# Antibody recognition of a Lentilactobacillus HTH merR-type domain-containing protein

The target is an HTH merR-type domain-containing protein from Lentilactobacillus: MKLTLNETAARFNVTPAVIDDYIKNGLVPSRTDATAVADFDETDMYWMDMVHCFIENGSSIDDVKQLIKHCNI

The starting antibody Fv, numbered sequentially along each chain, is: VH: QVQLVQSGAEVKKPGASVKVSCKASGYTKNDLSIVWVRQAPGQGLEWMGDLFPVLDKAFYSENFKGRVTMTRDTSTSTVYMELSSLRSEDTAVYYCARQDPSNPFSFHWGQGTLVTVSS VL: DIQMTQSPSSLSASVGDRVTITCQASQDIYYSLSWYQQKPGKAPKLLIYYADNLEDGVPSRFSGSGSGQDYTLTISSLQPEDFATYYCLQNLKRRWTFGQGTKLEIK

Modelled complex:
Amino acid sequence: MKLTLNETAARFNVTPAVIDDYIKNGLVPSRTDATAVADFDETDMYWMDMVHCFIENGSSIDDVKQLIKHCNI
Amino acid sequence: QVQLVQSGAEVKKPGASVKVSCKASGYTKNDLSIVWVRQAPGQGLEWMGDLFPVLDKAFYSENFKGRVTMTRDTSTSTVYMELSSLRSEDTAVYYCARQDPSNPFSFHWGQGTLVTVSS
Amino acid sequence: DIQMTQSPSSLSASVGDRVTITCQASQDIYYSLSWYQQKPGKAPKLLIYYADNLEDGVPSRFSGSGSGQDYTLTISSLQPEDFATYYCLQNLKRRWTFGQGTKLEIK
């Protein structure tokens, strides 16, 4: 079951541009093609939940990048 | 072969604190999330929070409002949950669950730790 | 917090019956719904994740469905080992809420 970009943005109460930024910055390791901004699956949602949680609690993009380098999922 | 082993049962008086340990054997990664869930006798499951050990960052349920602290010891692959200001309604089995390295939606559960709070 | 309401709270069924258990969320949870089975004295066991994905090693008689606020666990033909308590879990944005549980008993 997959979400569109707009549905994903709604899920996180952010704009689609924020979701694009997550992907552009490599924060969603399950998205190997940064231009593929649709059809987000359960693995994409896992990473976005984690990223969103840390960003909303004051972590920087660079902090989250370091975290993801330590997660080899 | 992942095994999560929790510390043994505890009996506490109201107002005390308890610290439950959860140790993974067979894991080499310290960056996987650990969740804590409790279950009072005859009741349902209640999420307490989760710990992301690589950053030593925890996210807590509002139901525990500063009474819970989750910490790690990376040298022993052990995490801890400490619950303070215990009340009789904190009597429960406390479970830790560690995220599976191959499937982020799957968890390996500890055996549970019974904490009894009695006057 | 997101509230999760399971129905029914308990039910009795016979081996071979088809059983459905439902969960309703207080808001859209975008498929972020799991189903757990728990037997007395044991830790919960994952059955279904992200609404309809079957966990490895779980029998195919278990299935999940739903969207938005409404989700269903189905057991197509009950086996003796399926008598347990079932919980739904929402984990939207890494904040977990369990339903109150559904106790499934042998008739």

However plausible, the structures and binding effects described here are computed predictions, not measurements.

## Trial 1

Calculations indicate that light-chain Y50L strongly disfavors complex formation. In the parent sequence, meaning the best design so far, this CDR-L2 tyrosine rests against target M1, E42 and M45. With leucine, no reliable complex emerges, suggesting that the broad ring or its hydroxyl matters. The edit is dropped.

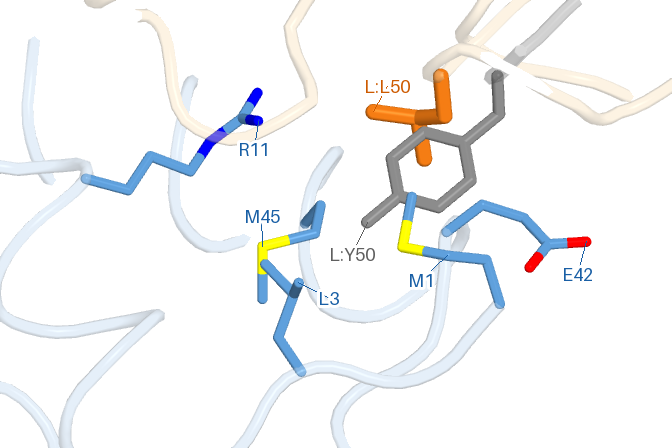
Light-chain Y50L near target M1, E42 and M45, with the old side chain gray, the new one orange and the target's residues blue. Throughout, dashed lines are the polar contacts of just the one model drawn; the text follows the consensus of the predictions, so the two can differ.

## Trial 2

For heavy-chain F52Y with light-chain Y50T, A51G and K93I, the prediction in a word is worse. Heavy-chain Y52 keeps phenylalanine's contacts with target M50, F54 and L67, and light-chain position 51 still makes no lasting contact. Light-chain T50, however, reaches only target E42, while I93 gives up contact with target F12 and a backbone hydrogen bond to D49. Either loss could contribute, and the set is discarded.

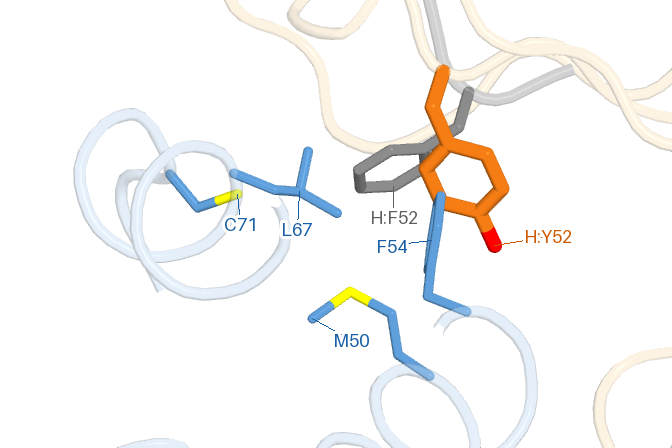
Heavy-chain F52Y among target M50, F54 and L67.

## Trial 3

Assuming the binder acquires light-chain A51P, the complex should be about as stable as before. Proline gains a contact with target M1 while neighboring light-chain D52 loses one, apparently an even exchange. The parent sequence stands.

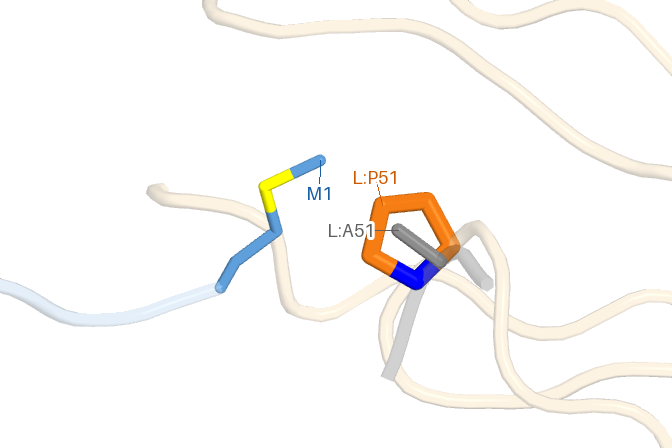
Light-chain A51P beside target M1.

## Trial 4

If we introduce heavy-chain F52M and L55I with light-chain S32R and D52P, we expect much looser binding. The original heavy-chain pair covers target F54 and L67, while light-chain S32 hydrogen-bonds to target R11 and D52 touches M1. Arginine facing R11 could be repulsive, but no dependable arrangement is found and no single edit can be blamed. None is kept.

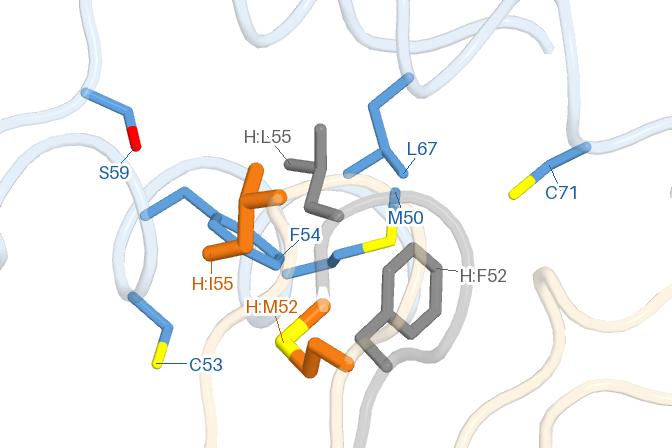
Heavy-chain F52M and L55I laid onto the parent sequence's pose, near target M50, F54 and L67.

## Trial 5

Swapping in light-chain Y31K is predicted to leave binding about equally good. The CDR-L1 tyrosine lies against target M1 and L3, whereas lysine only grazes M1. Heavy-chain L32 gains contacts with target Y46, W47 and L67 as heavy-chain D31 and Q99 lose some, so the shifts may cancel. Tyrosine stays.

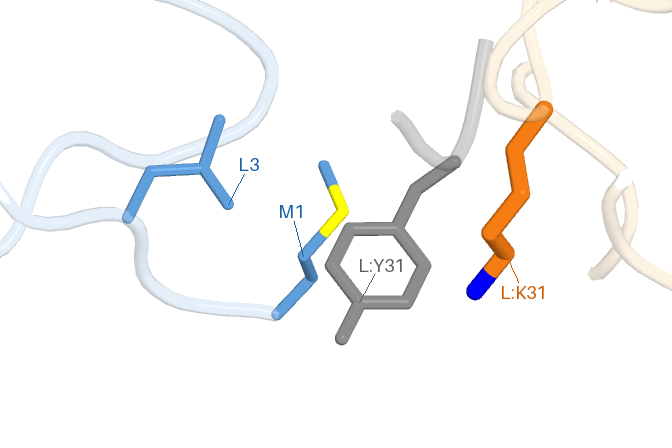
Light-chain Y31K beside target M1 and L3.

## Trial 6

Introduced into this binder, heavy-chain F52N is a major predicted setback. The CDR-H2 phenylalanine meets a hydrophobic patch of target M50, F54 and L67, and with asparagine the complex cannot be modelled confidently. A small polar amide probably covers this patch poorly and sheds water without compensation. The edit is rejected.

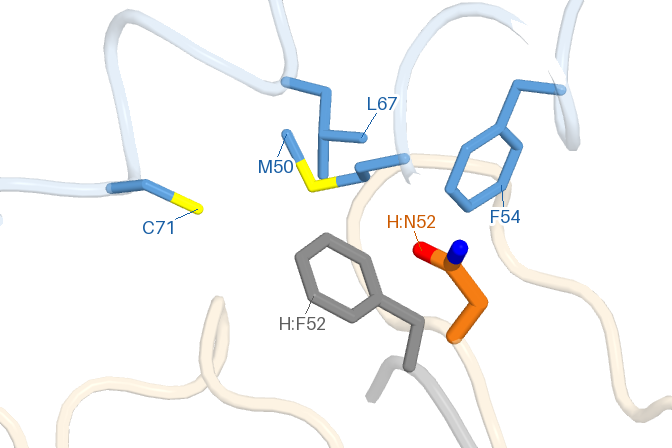
Heavy-chain F52N laid onto the parent sequence's pose, near target M50, F54 and L67.

## Trial 7

Calculations indicate that heavy-chain K29S favors complex formation. The CDR-H1 lysine touches target N72, near the C-terminus, while serine has no persistent partner. The contacts do not explain the gain, although they suggest that the lysine contact is dispensable. The edit enters the parent sequence.

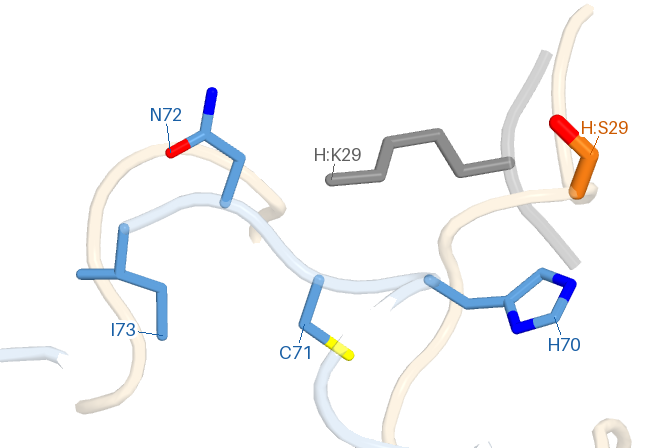
Heavy-chain K29S near target H70, C71 and N72.

## Trial 8

Heavy-chain L32D with light-chain L92F is, in brief, predicted to be far worse. Light-chain position 92 stays against target R11, but neighboring K93 loses its backbone hydrogen bond to target D49. Heavy-chain position 32 makes no steady contact before or after. Its approach to hydrophobic target residues in trials 2 and 5 suggests that a charge may be costly there, though the two effects cannot be separated. Both edits are dropped.

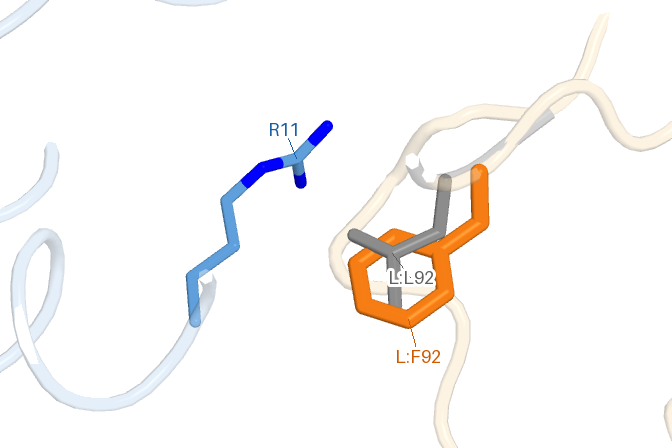
Light-chain L92F beside target R11.

## Trial 9

Assuming the binder acquires light-chain K93L, the modelled complex is more stable. In CDR-L3, lysine touches target F12 and H52 and makes a backbone hydrogen bond to D49, whereas leucine retains only F12. An uncharged, hydrophobic side chain may suit that aromatic neighbor better. Isoleucine missed F12 in trial 2, so shape may also count. Leucine is carried forward.

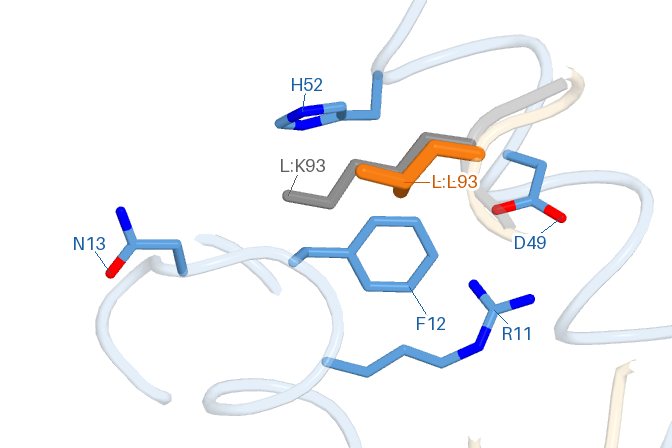
Light-chain K93L near target F12, D49 and H52.

## Trial 10

If we introduce heavy-chain L55S and Q99E with light-chain Y30L and L92Q, much looser binding is predicted. Heavy-chain E99 preserves the hydrogen bond to target Y46. Both light-chain replacements still touch target R11, and L30 keeps L3 and adds E7. The clearest loss is at heavy-chain position 55, where serine scarcely reaches target F54 and L67. Exposing that patch is a plausible cause, and the set is rejected.

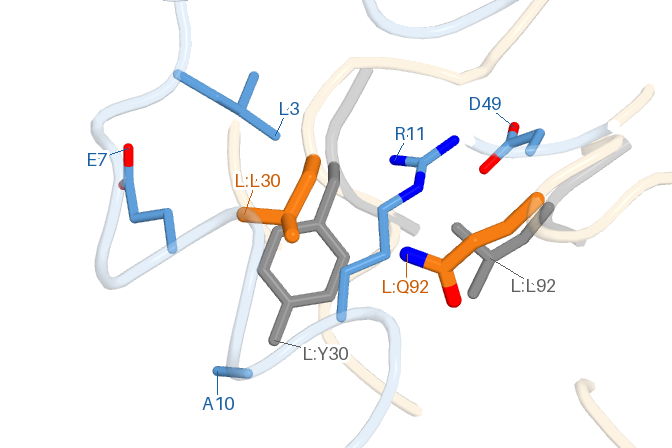
Light-chain Y30L and L92Q near target L3, E7 and R11.

## Trial 11

Swapping in heavy-chain F105E is expected to leave a far weaker binder. The CDR-H3 phenylalanine rests on target E42, while glutamate finds no stable contact. The edit removes a ring and puts a negative charge near an acidic residue, and both probably hurt. Phenylalanine stays.

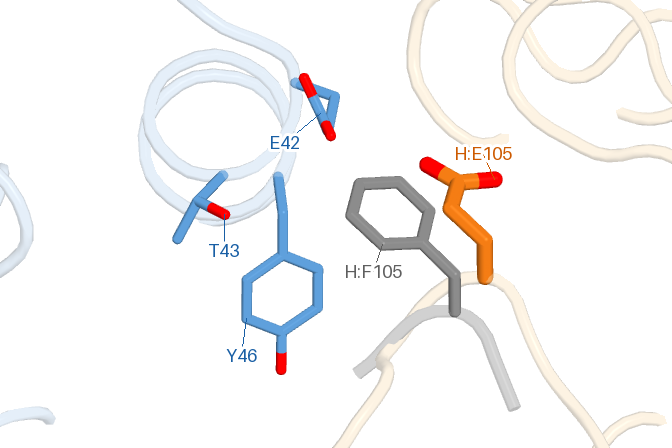
Heavy-chain F105E near target E42, T43 and Y46.

## Trial 12

Introduced together, heavy-chain Q99N and light-chain Y30D, L92Y and R94G are a predicted improvement. The shorter heavy-chain N99 keeps the hydrogen bond to target Y46. Light-chain D30 exchanges packing on target L3 and R11 for a backbone hydrogen bond to R11, whose positive charge may also suit aspartate. Light-chain Y92 lies against R11 too, while G94 largely abandons arginine's contacts with target D49, M50 and C53.

Elsewhere, heavy-chain L32 settles against target Y46 and W47, and heavy-chain N30 forms a hydrogen bond with target N72, backbone to backbone. The credit cannot be divided, and all four edits join the parent sequence.

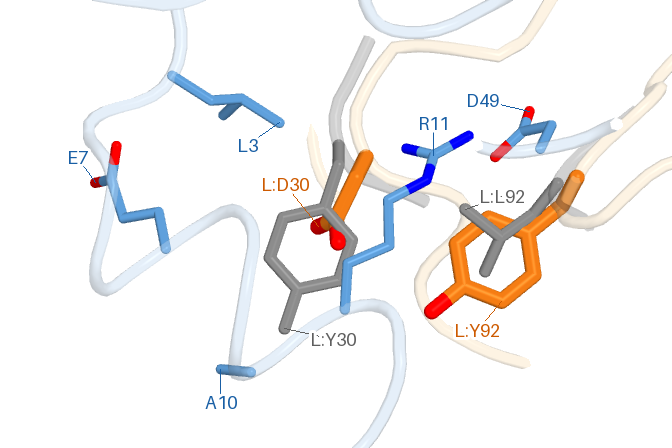
Light-chain Y30D and L92Y near target L3, R11 and D49.

## Trial 13

Calculations indicate that light-chain Y49F with Y50R strongly disfavors the complex. Both tyrosines, the first in the framework, contact target E42, and Y50 also covers M45. Arginine might seem a natural partner for glutamate, yet no credible binding geometry results. Losing the ring at position 50 is the likelier cause, given trial 1, but neither edit is isolated or kept.

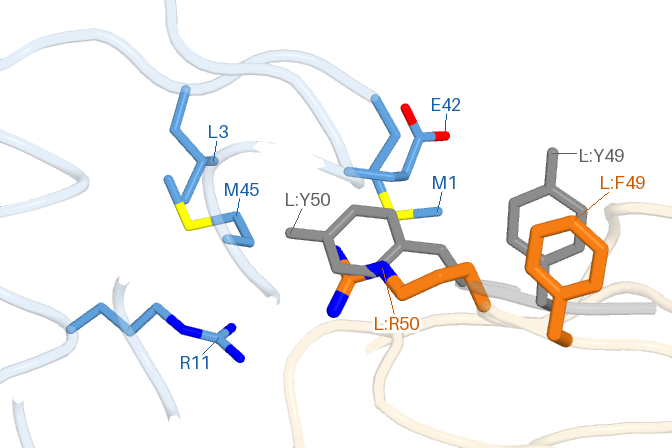
Light-chain Y49F and Y50R near target E42 and M45.

## Trial 14

For heavy-chain D31P, F59W and N99L with light-chain L93D, the computed verdict is much worse. Heavy-chain position 31 still only brushes target C71. Heavy-chain W59 keeps target C53 and F54 but loses N57, and L99 touches target Y46 without being able to donate or accept a side-chain hydrogen bond. Light-chain D93 leaves target F12 and H52. Several losses probably add up, and the parent sequence stands.

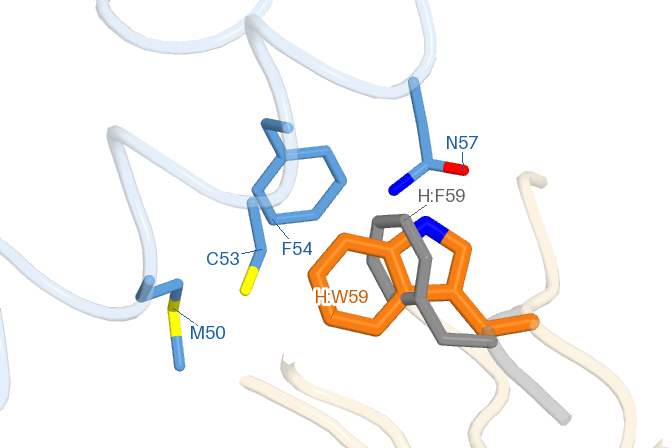
Heavy-chain F59W near target C53, F54 and N57.

## Trial 15

Assuming the binder acquires heavy-chain F59Y and light-chain D52V, the complex should be far less stable. Light-chain position 52 hardly reaches target M1 in either form. Heavy-chain Y59 keeps target F54 and N57 but loses C53, and nearby heavy-chain K57 slips off F54. The added hydroxyl may fit poorly, although these modest shifts do not fully explain so large a decline. Both edits are dropped.

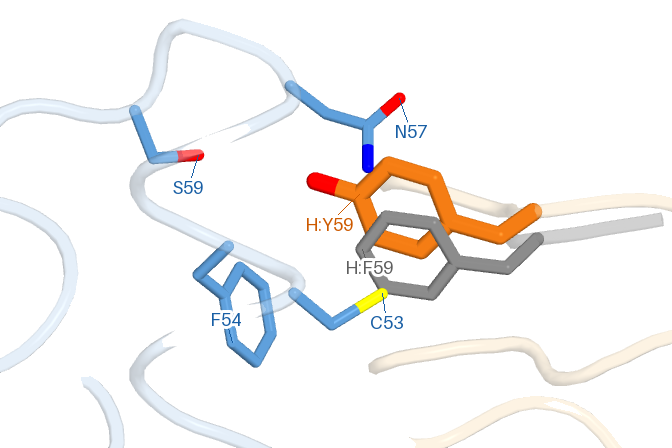
Heavy-chain F59Y near target C53, F54 and N57.

## Trial 16

If we introduce light-chain Y50K, we expect much looser binding. Tyrosine spans target E42 and M45, whereas the lysine variant yields no trustworthy complex. A charge complementary to E42 apparently cannot replace the ring, so tyrosine remains.

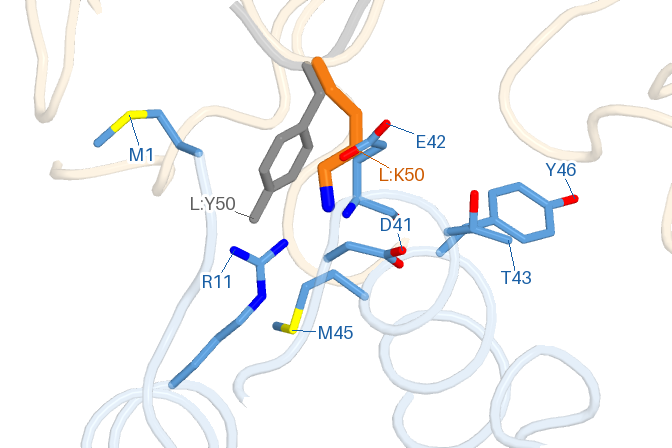
Light-chain Y50K laid onto the parent sequence's pose, near target E42 and M45.

## Trial 17

Swapping in heavy-chain K57S and light-chain Y50M leaves a weaker predicted binder. Serine nearly loses lysine's contact with target F54. Methionine preserves the contacts with target E42 and M45, but light-chain D52 now sits close to the like-charged E42. Reduced coverage and repulsion may both contribute, and neither edit is retained.

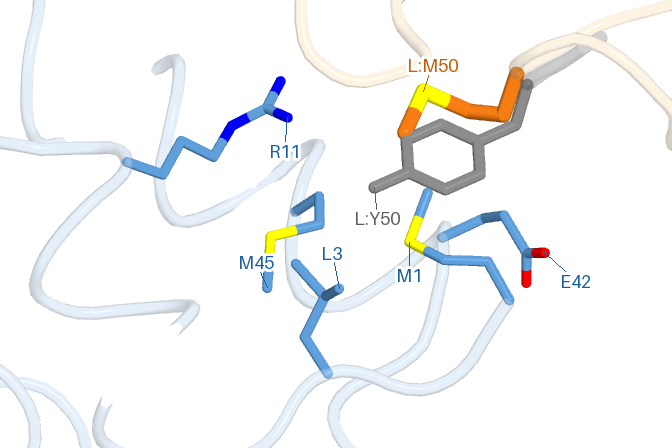
Light-chain Y50M beside target E42 and M45.

## Trial 18

Introduced together, heavy-chain F52Y and F105Y are a predicted improvement. Both retain their rings and their packing, Y52 on target M50, F54 and L67, and Y105 on target E42 and Y46. Heavy-chain Y105 adds a hydrogen bond to the backbone of E42, and light-chain N53 also gains contact with that residue. The new bond is an attractive explanation, though neither edit is tested alone. Both are kept.

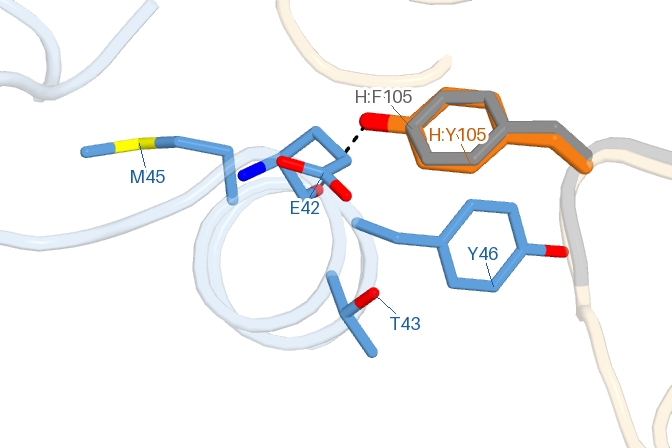
Heavy-chain F105Y near target E42 and Y46.

## What the target wants from a binder

The best design carries heavy-chain K29S, F52Y, Q99N and F105Y with light-chain Y30D, L92Y, K93L and R94G. It is predicted to bind far better than the starting design, through a confidently modelled interface.

Its sequence is: VH: QVQLVQSGAEVKKPGASVKVSCKASGYTSNDLSIVWVRQAPGQGLEWMGDLYPVLDKAFYSENFKGRVTMTRDTSTSTVYMELSSLRSEDTAVYYCARNDPSNPYSFHWGQGTLVTVSS VL: DIQMTQSPSSLSASVGDRVTITCQASQDIDYSLSWYQQKPGKAPKLLIYYADNLEDGVPSRFSGSGSGQDYTLTISSLQPEDFATYYCLQNYLGRWTFGQGTKLEIK

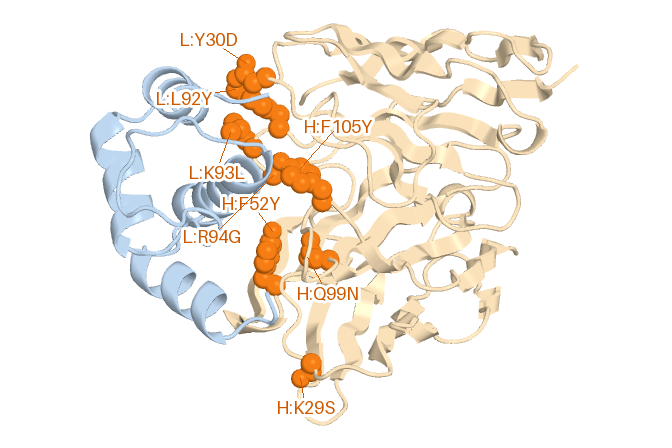
The final complex, with the target pale blue, the binder pale orange and side chains that differ from the start as orange spheres.

The predictions favor hydrophobic cover over target M50, C53, F54 and L67, supplied by an aromatic ring at heavy-chain 52, leucine at 55 and phenylalanine at 59. Around target Y46, they favor heavy-chain L32 for packing, a hydrogen-bonding amide at 99 and a ring at 105, with tyrosine able to bond to the backbone of target E42.

On the light chain, they favor Y50 against target M1, E42 and M45, and leucine at 93 against target F12. Target R11 is met by hydrogen bonds from light-chain D30 and S32 and by the ring of Y92. Heavy-chain 29 does better with serine than lysine, while light-chain 31 and 51 tolerate the single changes tried.

The predictions argue most clearly against replacing light-chain Y50, even with a positive charge, against a small polar residue at heavy-chain 52, and against an acid at heavy-chain 105. Less certainly, because the edits come in groups, they discourage shrinking heavy-chain L55, enlarging heavy-chain F59, or placing aspartate at heavy-chain 32 or light-chain 93.